Editing a minibinder against a YwpF-like protein

The target is a YwpF-like protein from Bacillales.

Target sequence: MSLLKTFKMLSMTLVQGDQTIAIPLVDGIIINQENSHRSWILEMYVDKKDSTIFEQYNGSGELVEVKVVISYPENEPASFEVAVYAVKEIGDYVSVLLKGMLIRTRRKYALQLLTELVQDGLTGEKLITRFENDMRQRPHLKKDSAEI

Starting binder sequence: EEFFNFEFTIEDLENPDYLILRLRLYRILGKADSGEGISFKEAFKRMEKVYKEALKNAKTEEAKKYIKKIYEEAKKEIEERAKQ

In silico complex, binder last:
């Protein structure tokens, strides 16, 4: 038996295409399952009326993007790609379990940066040098990181 | 306050019923431990109700045995906090 790190999940936002849906939480917990699987379990405890949207995903294997604020309200939201694997009614409330992985914002930035540098005509050593410098300096991209 | 120091097994993480049972007991314990919560007596009462419900829904003797283990762990934790 091992101790796993658990954290308070203060807010949850479901991302559907260009739209976001804030899910009012009664409570929420995030469990880090350690590095061997690099996966997390998210549990949200909600009023029954707020659980309906997750029923369609339950057990389907469909991945959805969620943004969560962990531990302190001033923390930047973390993005996860998760599947709903349990929805359990508990009196007037519902516990929804999701499992998945933290979306790596560094990787998404890198891919968009590389795309933009290639579109600007950079190749070879100039591309490599510019990419390496921009990964350190993190200039704003033509396509804003909020879309990535 | 933001951390729960309870142990989870791989079985708990792969079995929603056990995981949810632990989380229900943790929430009751948290209410008893807070300034705006319930008494420890009320917490024991609610924990016992949750435990009986879980036993009623258990399908195997092994499940019942593990559910009892989960309940005894939570009961011991609240008893230790009631001493403080």
């Amino acid at each position: 038996m091992s101790l796993l790190k658990t954290f308070k999940m203060l807010s949850m936002t479901l991302v559907q295409g260009d739209q976001t849906i804030a899910i009012p939480l009664v409570d929420g917990i995030i469990i880090n399952q350690e590095n061997s699987h690099r996966s997390w379990i998210l549990e949200m405890y909600v009023d029954k009326k707020d659980s309906t949207i997750f029923e369609q995903y339950n057990g389907s294997g469909e991945l959805v993007e969620v943004k969560v604020v962990i531990s302190y309200p001033e923390n930047e939201p973390a993005s996860f790609e998760v599947a709903v694997y349990a929805v359990k009614e508990i009196g007037d409330y519902v516990s929804v379990l999701l499992k998945g992985m933290l979306i790596r914002t560094r990787r998404k930035y890198a891919l968009q940066l590389l795309t933009e540098l290639v579109q600007d005509g950079l190749t070879g050593e100039k591309l490599i040098t510019r990419f390496e410098n921009d990964m350190r300096q993190r200039p704003h991209l033509k396509k804003d990181s909020a879309e990535i | 306050e933001e951390f729960f120091n309870f142990e989870f097994t791989i079985e708990d993480l792969e079995n929603p019923d056990y995981l949810i049972l632990r989380l229900r007991l943790y929430r009751i314990l948290g209410k008893a431990d807070s300034g705006e919560g319930i008494s420890f007596k009320e917490a024991f009462k609610r924990m016992e109700k949750v435990y009986k419900e879980a036993l009623k829904n258990a399908k195997t003797e092994e499940a019942k045995k593990y559910i009892k283990k989960i309940y005894e762990e939570a009961k011991k934790e609240i008893e230790e906090r009631a001493k403080q």

All structures and binding effects described here come from computation, and none has been measured.

1. What does I20V/L29I do to the starting binder? Predicted binding is essentially unchanged. In helix 2, the smaller V20 keeps isoleucine's contacts with target K88, S95 and L97 and adds I90, so either branched hydrophobic side chain seems to suit this patch. Binder position 29 makes no steady contact before or after. The starting design remains the running best.

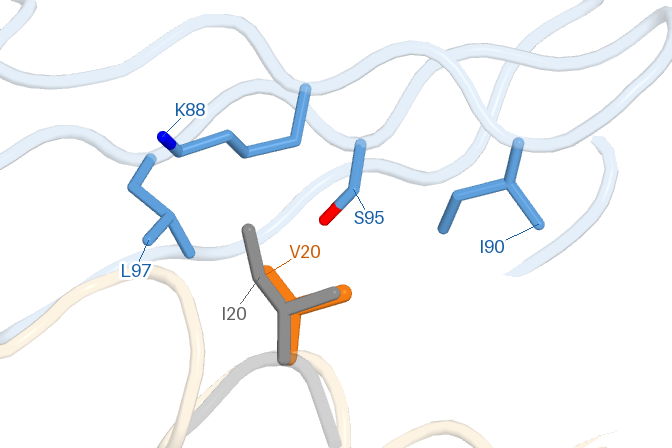
I20V beside target K88, I90, S95 and L97, with the old side chain gray, the new one orange and target residues blue. These views use one predicted model apiece and draw its polar contacts as dashes; some don't hold up in repeat predictions, and the text doesn't count them.

2. How does E7F/K69E fare? It is level by the score. On the binder's first strand, F7 keeps glutamate's contact with target L3 and adds M1, while binder F8 gains a backbone hydrogen bond to target S2. Position 69, in helix 4, stays clear of the target. The extra contacts bring no evident benefit, and neither edit is kept.

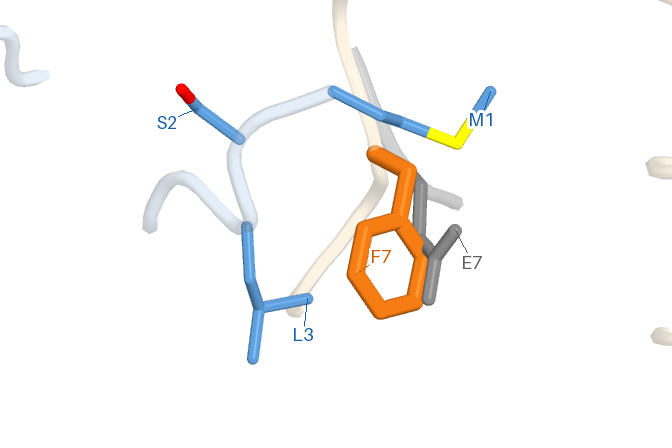
E7F with target M1, S2 and L3.

3. What happens with L23H/R27N, both in helix 2? The result is a predicted loss. Binder R27 formed salt bridges with target D27 and E43 and lay against Y45, whereas the short, neutral N27 offers only a hydrogen bond to D27. H23 adds a hydrogen bond to target E43 and a contact with I29, and the binder shifts position. Losing a positive charge between two acids is a plausible cause, though the edits are not tested separately.

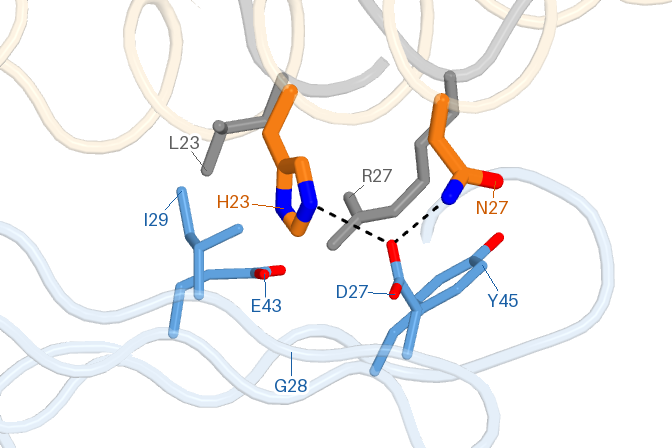
L23H/R27N with target D27, G28, I29, E43 and Y45.

4. And L19E/R24K, on the same helix? Predicted binding is far weaker, and the binder cannot be placed reliably on the target. Binder L19 rested on target I41 and L97, and R24 on I90. Pushing a carboxylate against two hydrophobic residues is probably costlier than exchanging one long basic side chain for another, but either edit may contribute.

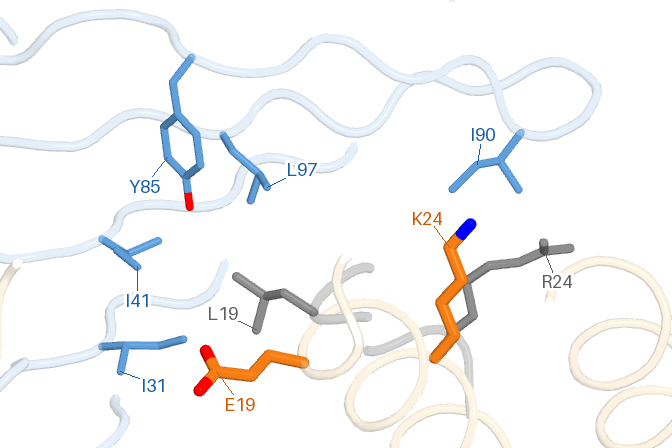
L19E/R24K overlaid on the earlier pose, with target I31, I41, Y85, I90 and L97.

5. What comes of F3Y/N5E, near the binder's N terminus? This design is superior by the score. Binder F3, in the opening loop, only grazed target T6, but Y3 lies against K5 and F7. On the strand, N5 hardly reached target L3, while E5 contacts both L3 and K5, where its negative charge may suit the lysine. Binder F4 now makes a backbone-to-backbone hydrogen bond with target T6, suggesting better strand pairing. The two edits go forward together as the running best.

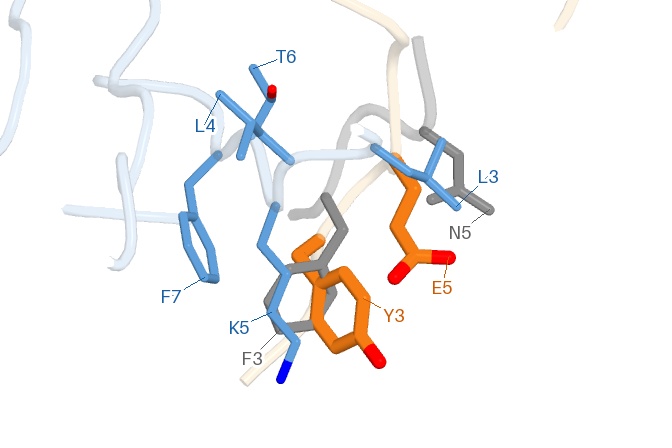
F3Y/N5E with target L3, L4, K5, T6 and F7, the old binder overlaid on the new pose.

6. Does E1Q/E2G make a difference? By the score, hardly any. Binder E1 had no steady contact, and Q1 only brushes target Y72. G2 gives up glutamate's contact with Y72 but retains the hydrogen bond to target S71, which uses the backbone and so needs no side chain. The running best stays as it is.

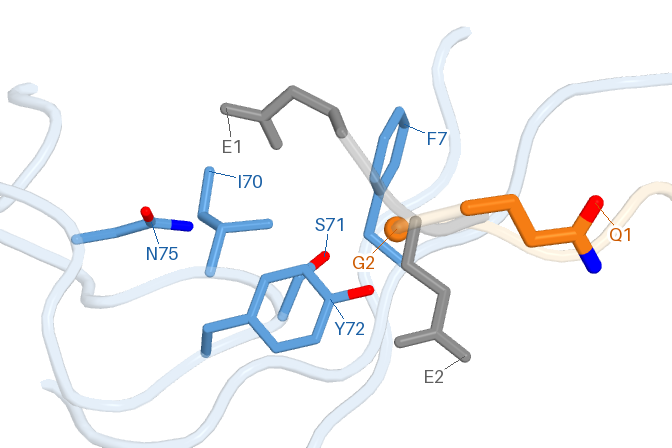
E1Q/E2G with target F7, I70, S71, Y72 and N75.

7. What if E2G comes with E7N? Again there is no clear predicted gain or loss. Binder G2 still bonds to target S71, and N7 touches target M1 and L3 just as E7 does in the running best. Neither position appears to depend on its negative charge. These edits are also left behind.

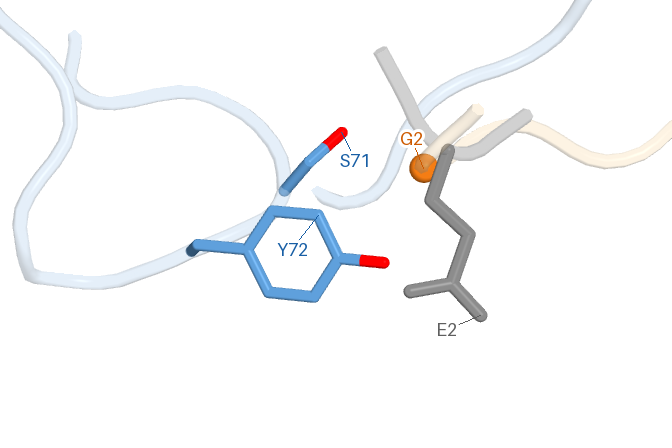
E2G with target S71 and Y72.

8. What does the single edit F8Y do? Predicted binding is weaker. Binder F8, on the first strand, sat against the hydrophobic target residues L4 and I31. Y8 keeps the backbone bond to target S2 and touches S2, L3 and L4, but loses I31. Binder E2 also loses its contacts with target S71 and Y72. The added hydroxyl probably fits this nonpolar site poorly and displaces the ring.

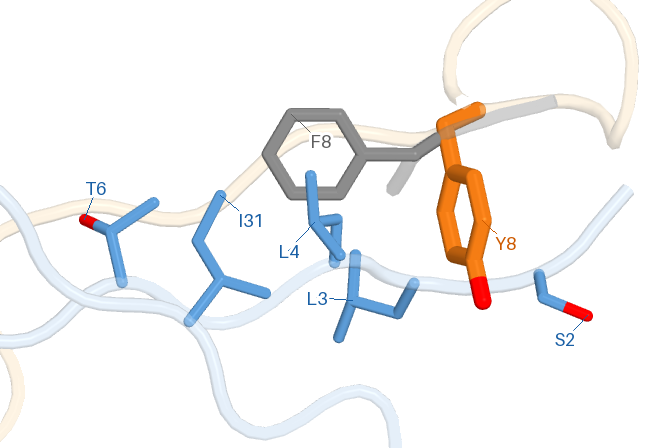
F8Y with target S2, L3, L4, T6 and I31.

9. How does E1K/E5P compare with the running best? It is far inferior by the score. Binder E5 lay against target L3 and K5, whereas P5 scarcely reaches L3. K1 makes only glancing contacts, and the opening loop rearranges, with binder E2 leaving target S71 and Y72. Proline lacks a backbone NH and restricts a strand's shape, making it the likelier culprit, although its effect is not isolated.

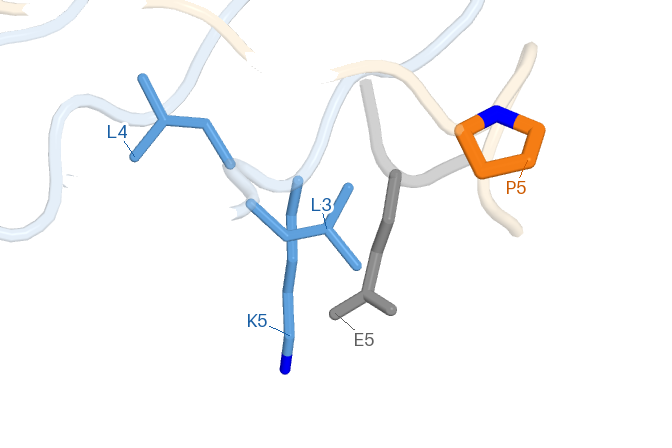
E5P with target L3, L4 and K5.

10. What follows from E1L/D17N? A predicted loss. Binder L1 picks up a contact with target Y72, but in helix 2 the salt bridge from D17 to target K88 becomes a hydrogen bond from neutral N17. Asparagine is close to aspartate in shape, so the result suggests that the charge matters, provided L1 is not itself harmful.

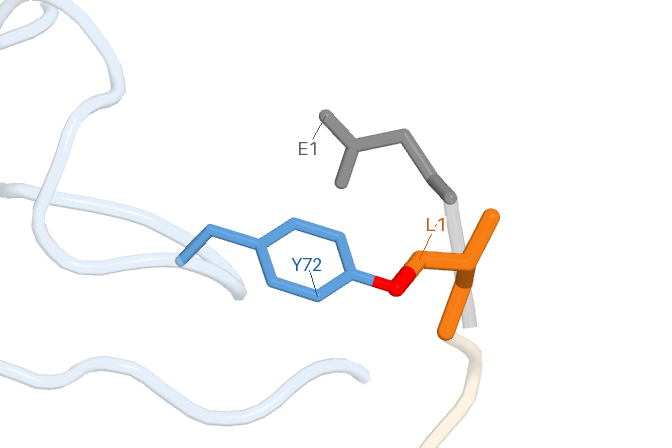
E1L with target Y72, the old binder overlaid on the new pose.

11. What about P16V/D17R, early in helix 2? The predicted loss is large, and no dependable binding arrangement emerges. Binder P16 sat against target Y85 and A86, while D17 paired with K88. Arginine would face that lysine with a like charge, a reading consistent with the D17N design. Removing proline may also disturb the packing or the start of the helix.

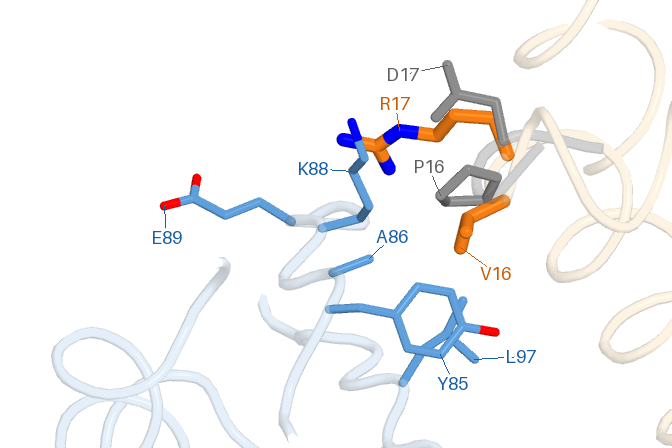
P16V/D17R overlaid on the earlier pose, with target Y85, A86, K88, E89 and L97.

12. How does Y3R fare on its own? Predicted binding is much weaker. Binder Y3 lay against target K5 and F7, but R3 merely skims T6, and neighboring binder E2 loses its contact with target Y72. The tyrosine ring seems to help seat this loop, and a positive charge may be unwelcome near the target's K5 and K8.

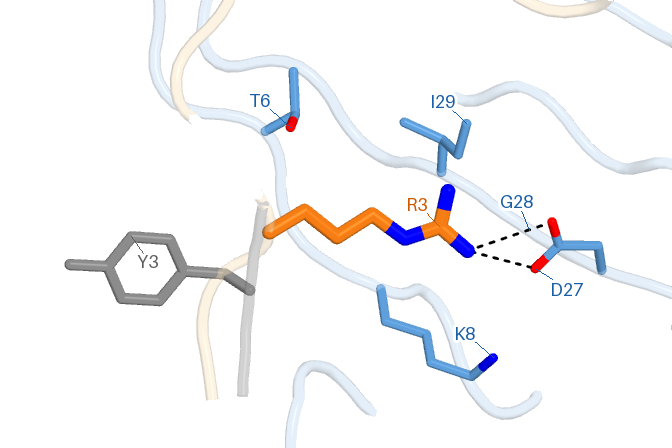
Y3R with target T6, K8, D27, G28 and I29, the old binder overlaid on the new pose.

13. What is the effect of T9S/G30R? There is a predicted gain. In the loop after the strand, S9 touches target M1 less than threonine did. In helix 2, R30 just reaches target K8, where glycine had no steady contact. Elsewhere, binder Y26 gains a hydrogen bond to target T6. The edited residues' own contacts do not explain the gain, though replacing glycine may steady the helix. Both edits join the running best.

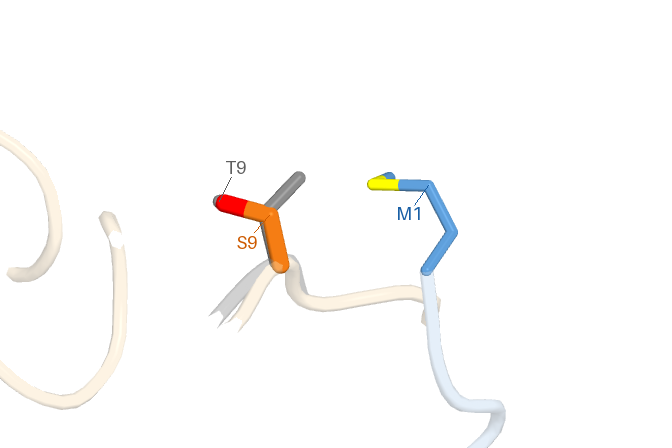
T9S with target M1.

14. Does F4L/D12Q change the picture? Predicted binding stays about the same. Binder L4 keeps the backbone hydrogen bonds that F4 made with target T6, so the strand pairing apparently needs no ring here. Position 12, in helix 1, has no steady contact as either residue. Binder R30 gains a salt bridge to target D27, but the design is not adopted.

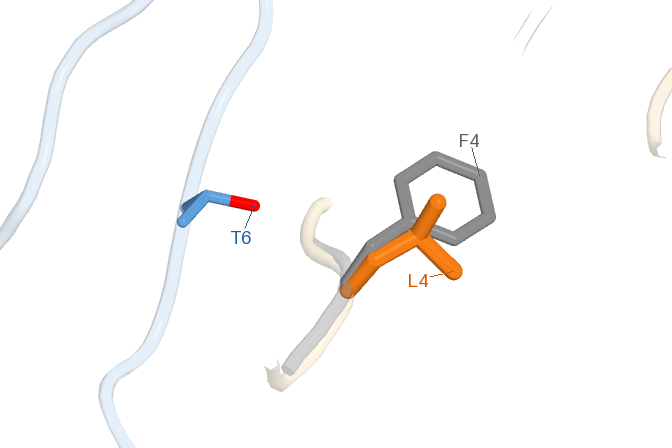
F4L with target T6.

15. What about F4Y/E5D, side by side on the strand? The design is markedly inferior by the score. Binder Y4 preserves the backbone bonds to target T6, while the shorter D5 keeps target L3 but loses K5. Binder F8 also loses target T6, and binder R27 loses target I29. These modest changes hardly explain so large a drop. Aspartate's low preference for strands may contribute, as may the new hydroxyl at position 4.

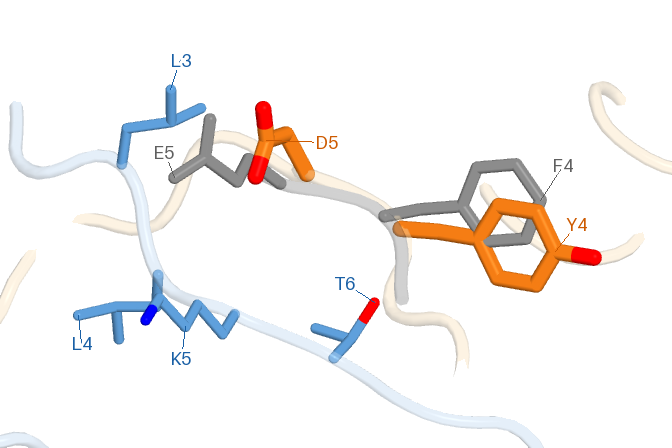
F4Y/E5D with target L3, L4, K5 and T6.

16. What does F6L alone do? Predicted binding is stronger. Binder L6 keeps phenylalanine's backbone pairing with target L4 and adds a contact with T6. Binder F4 now lies against target T6 and F7, and R30 forms a salt bridge with target D27. A few contacts go, including that of binder E5 with target K5. The smaller side chain may let the strand settle more closely, and this design becomes the running best.

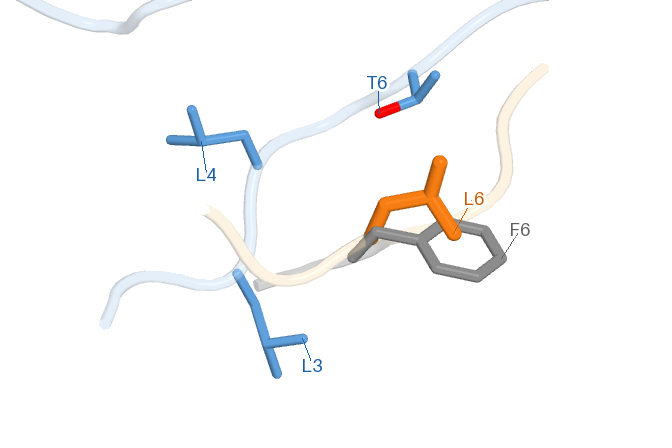
F6L with target L3, L4 and T6.

17. What does E14N do in helix 1? It is a tie by the score. Binder E14 had no steady contact, and N14 only brushes target K99, so this position seems peripheral to the interface. The edit is not kept.

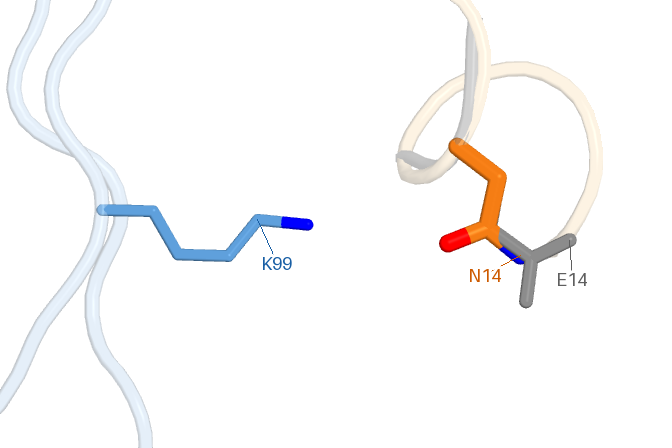
E14N with target K99.

The best design overall is design 16, which carries F3Y/N5E/F6L/T9S/G30R. It is far superior to the start by the score, and its interface is predicted with confidence.

Final binder sequence: EEYFELEFSIEDLENPDYLILRLRLYRILRKADSGEGISFKEAFKRMEKVYKEALKNAKTEEAKKYIKKIYEEAKKEIEERAKQ

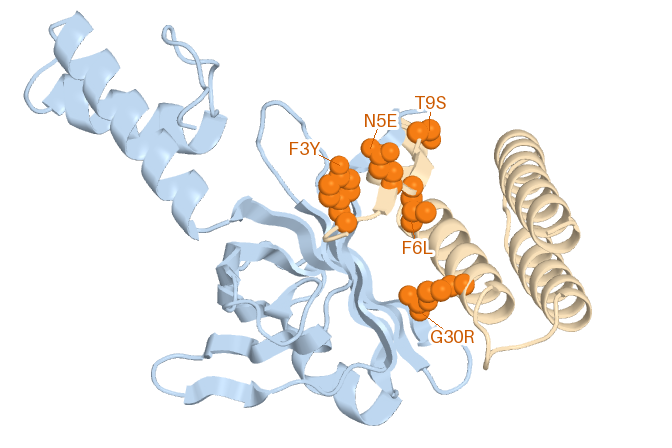
The final complex, with the target pale blue, the binder pale orange and side chains that differ from the start as orange spheres.

The predictions favor a binder that holds this target with a strand and a helix. Binder positions 4, 6 and 8 pair through their backbones with target T6, L4 and S2. Tyrosine is favored at position 3 against target K5 and F7, leucine over phenylalanine at 6, and phenylalanine at 8 against target L4 and I31. The best design has glutamate at 5, along with S9 and R30, though each arrived with a second edit.

On helix 2, the predictions favor keeping P16 against target Y85 and A86, and hydrophobic side chains at 19, 20 and 23 over the surface that includes target I29, I41 and L97. They also favor complementary charges, with an acid at binder 17 for target K88 and arginine at binder 27 for target D27 and E43. Binder positions 2, 7, 12, 14, 29 and 69 tolerate the substitutions tried.

The clearest things to avoid are arginine at binder position 3 and tyrosine at 8. Paired edits also warn against proline or aspartate at 5, a charge at 19, and removing the charge at 17 or 27.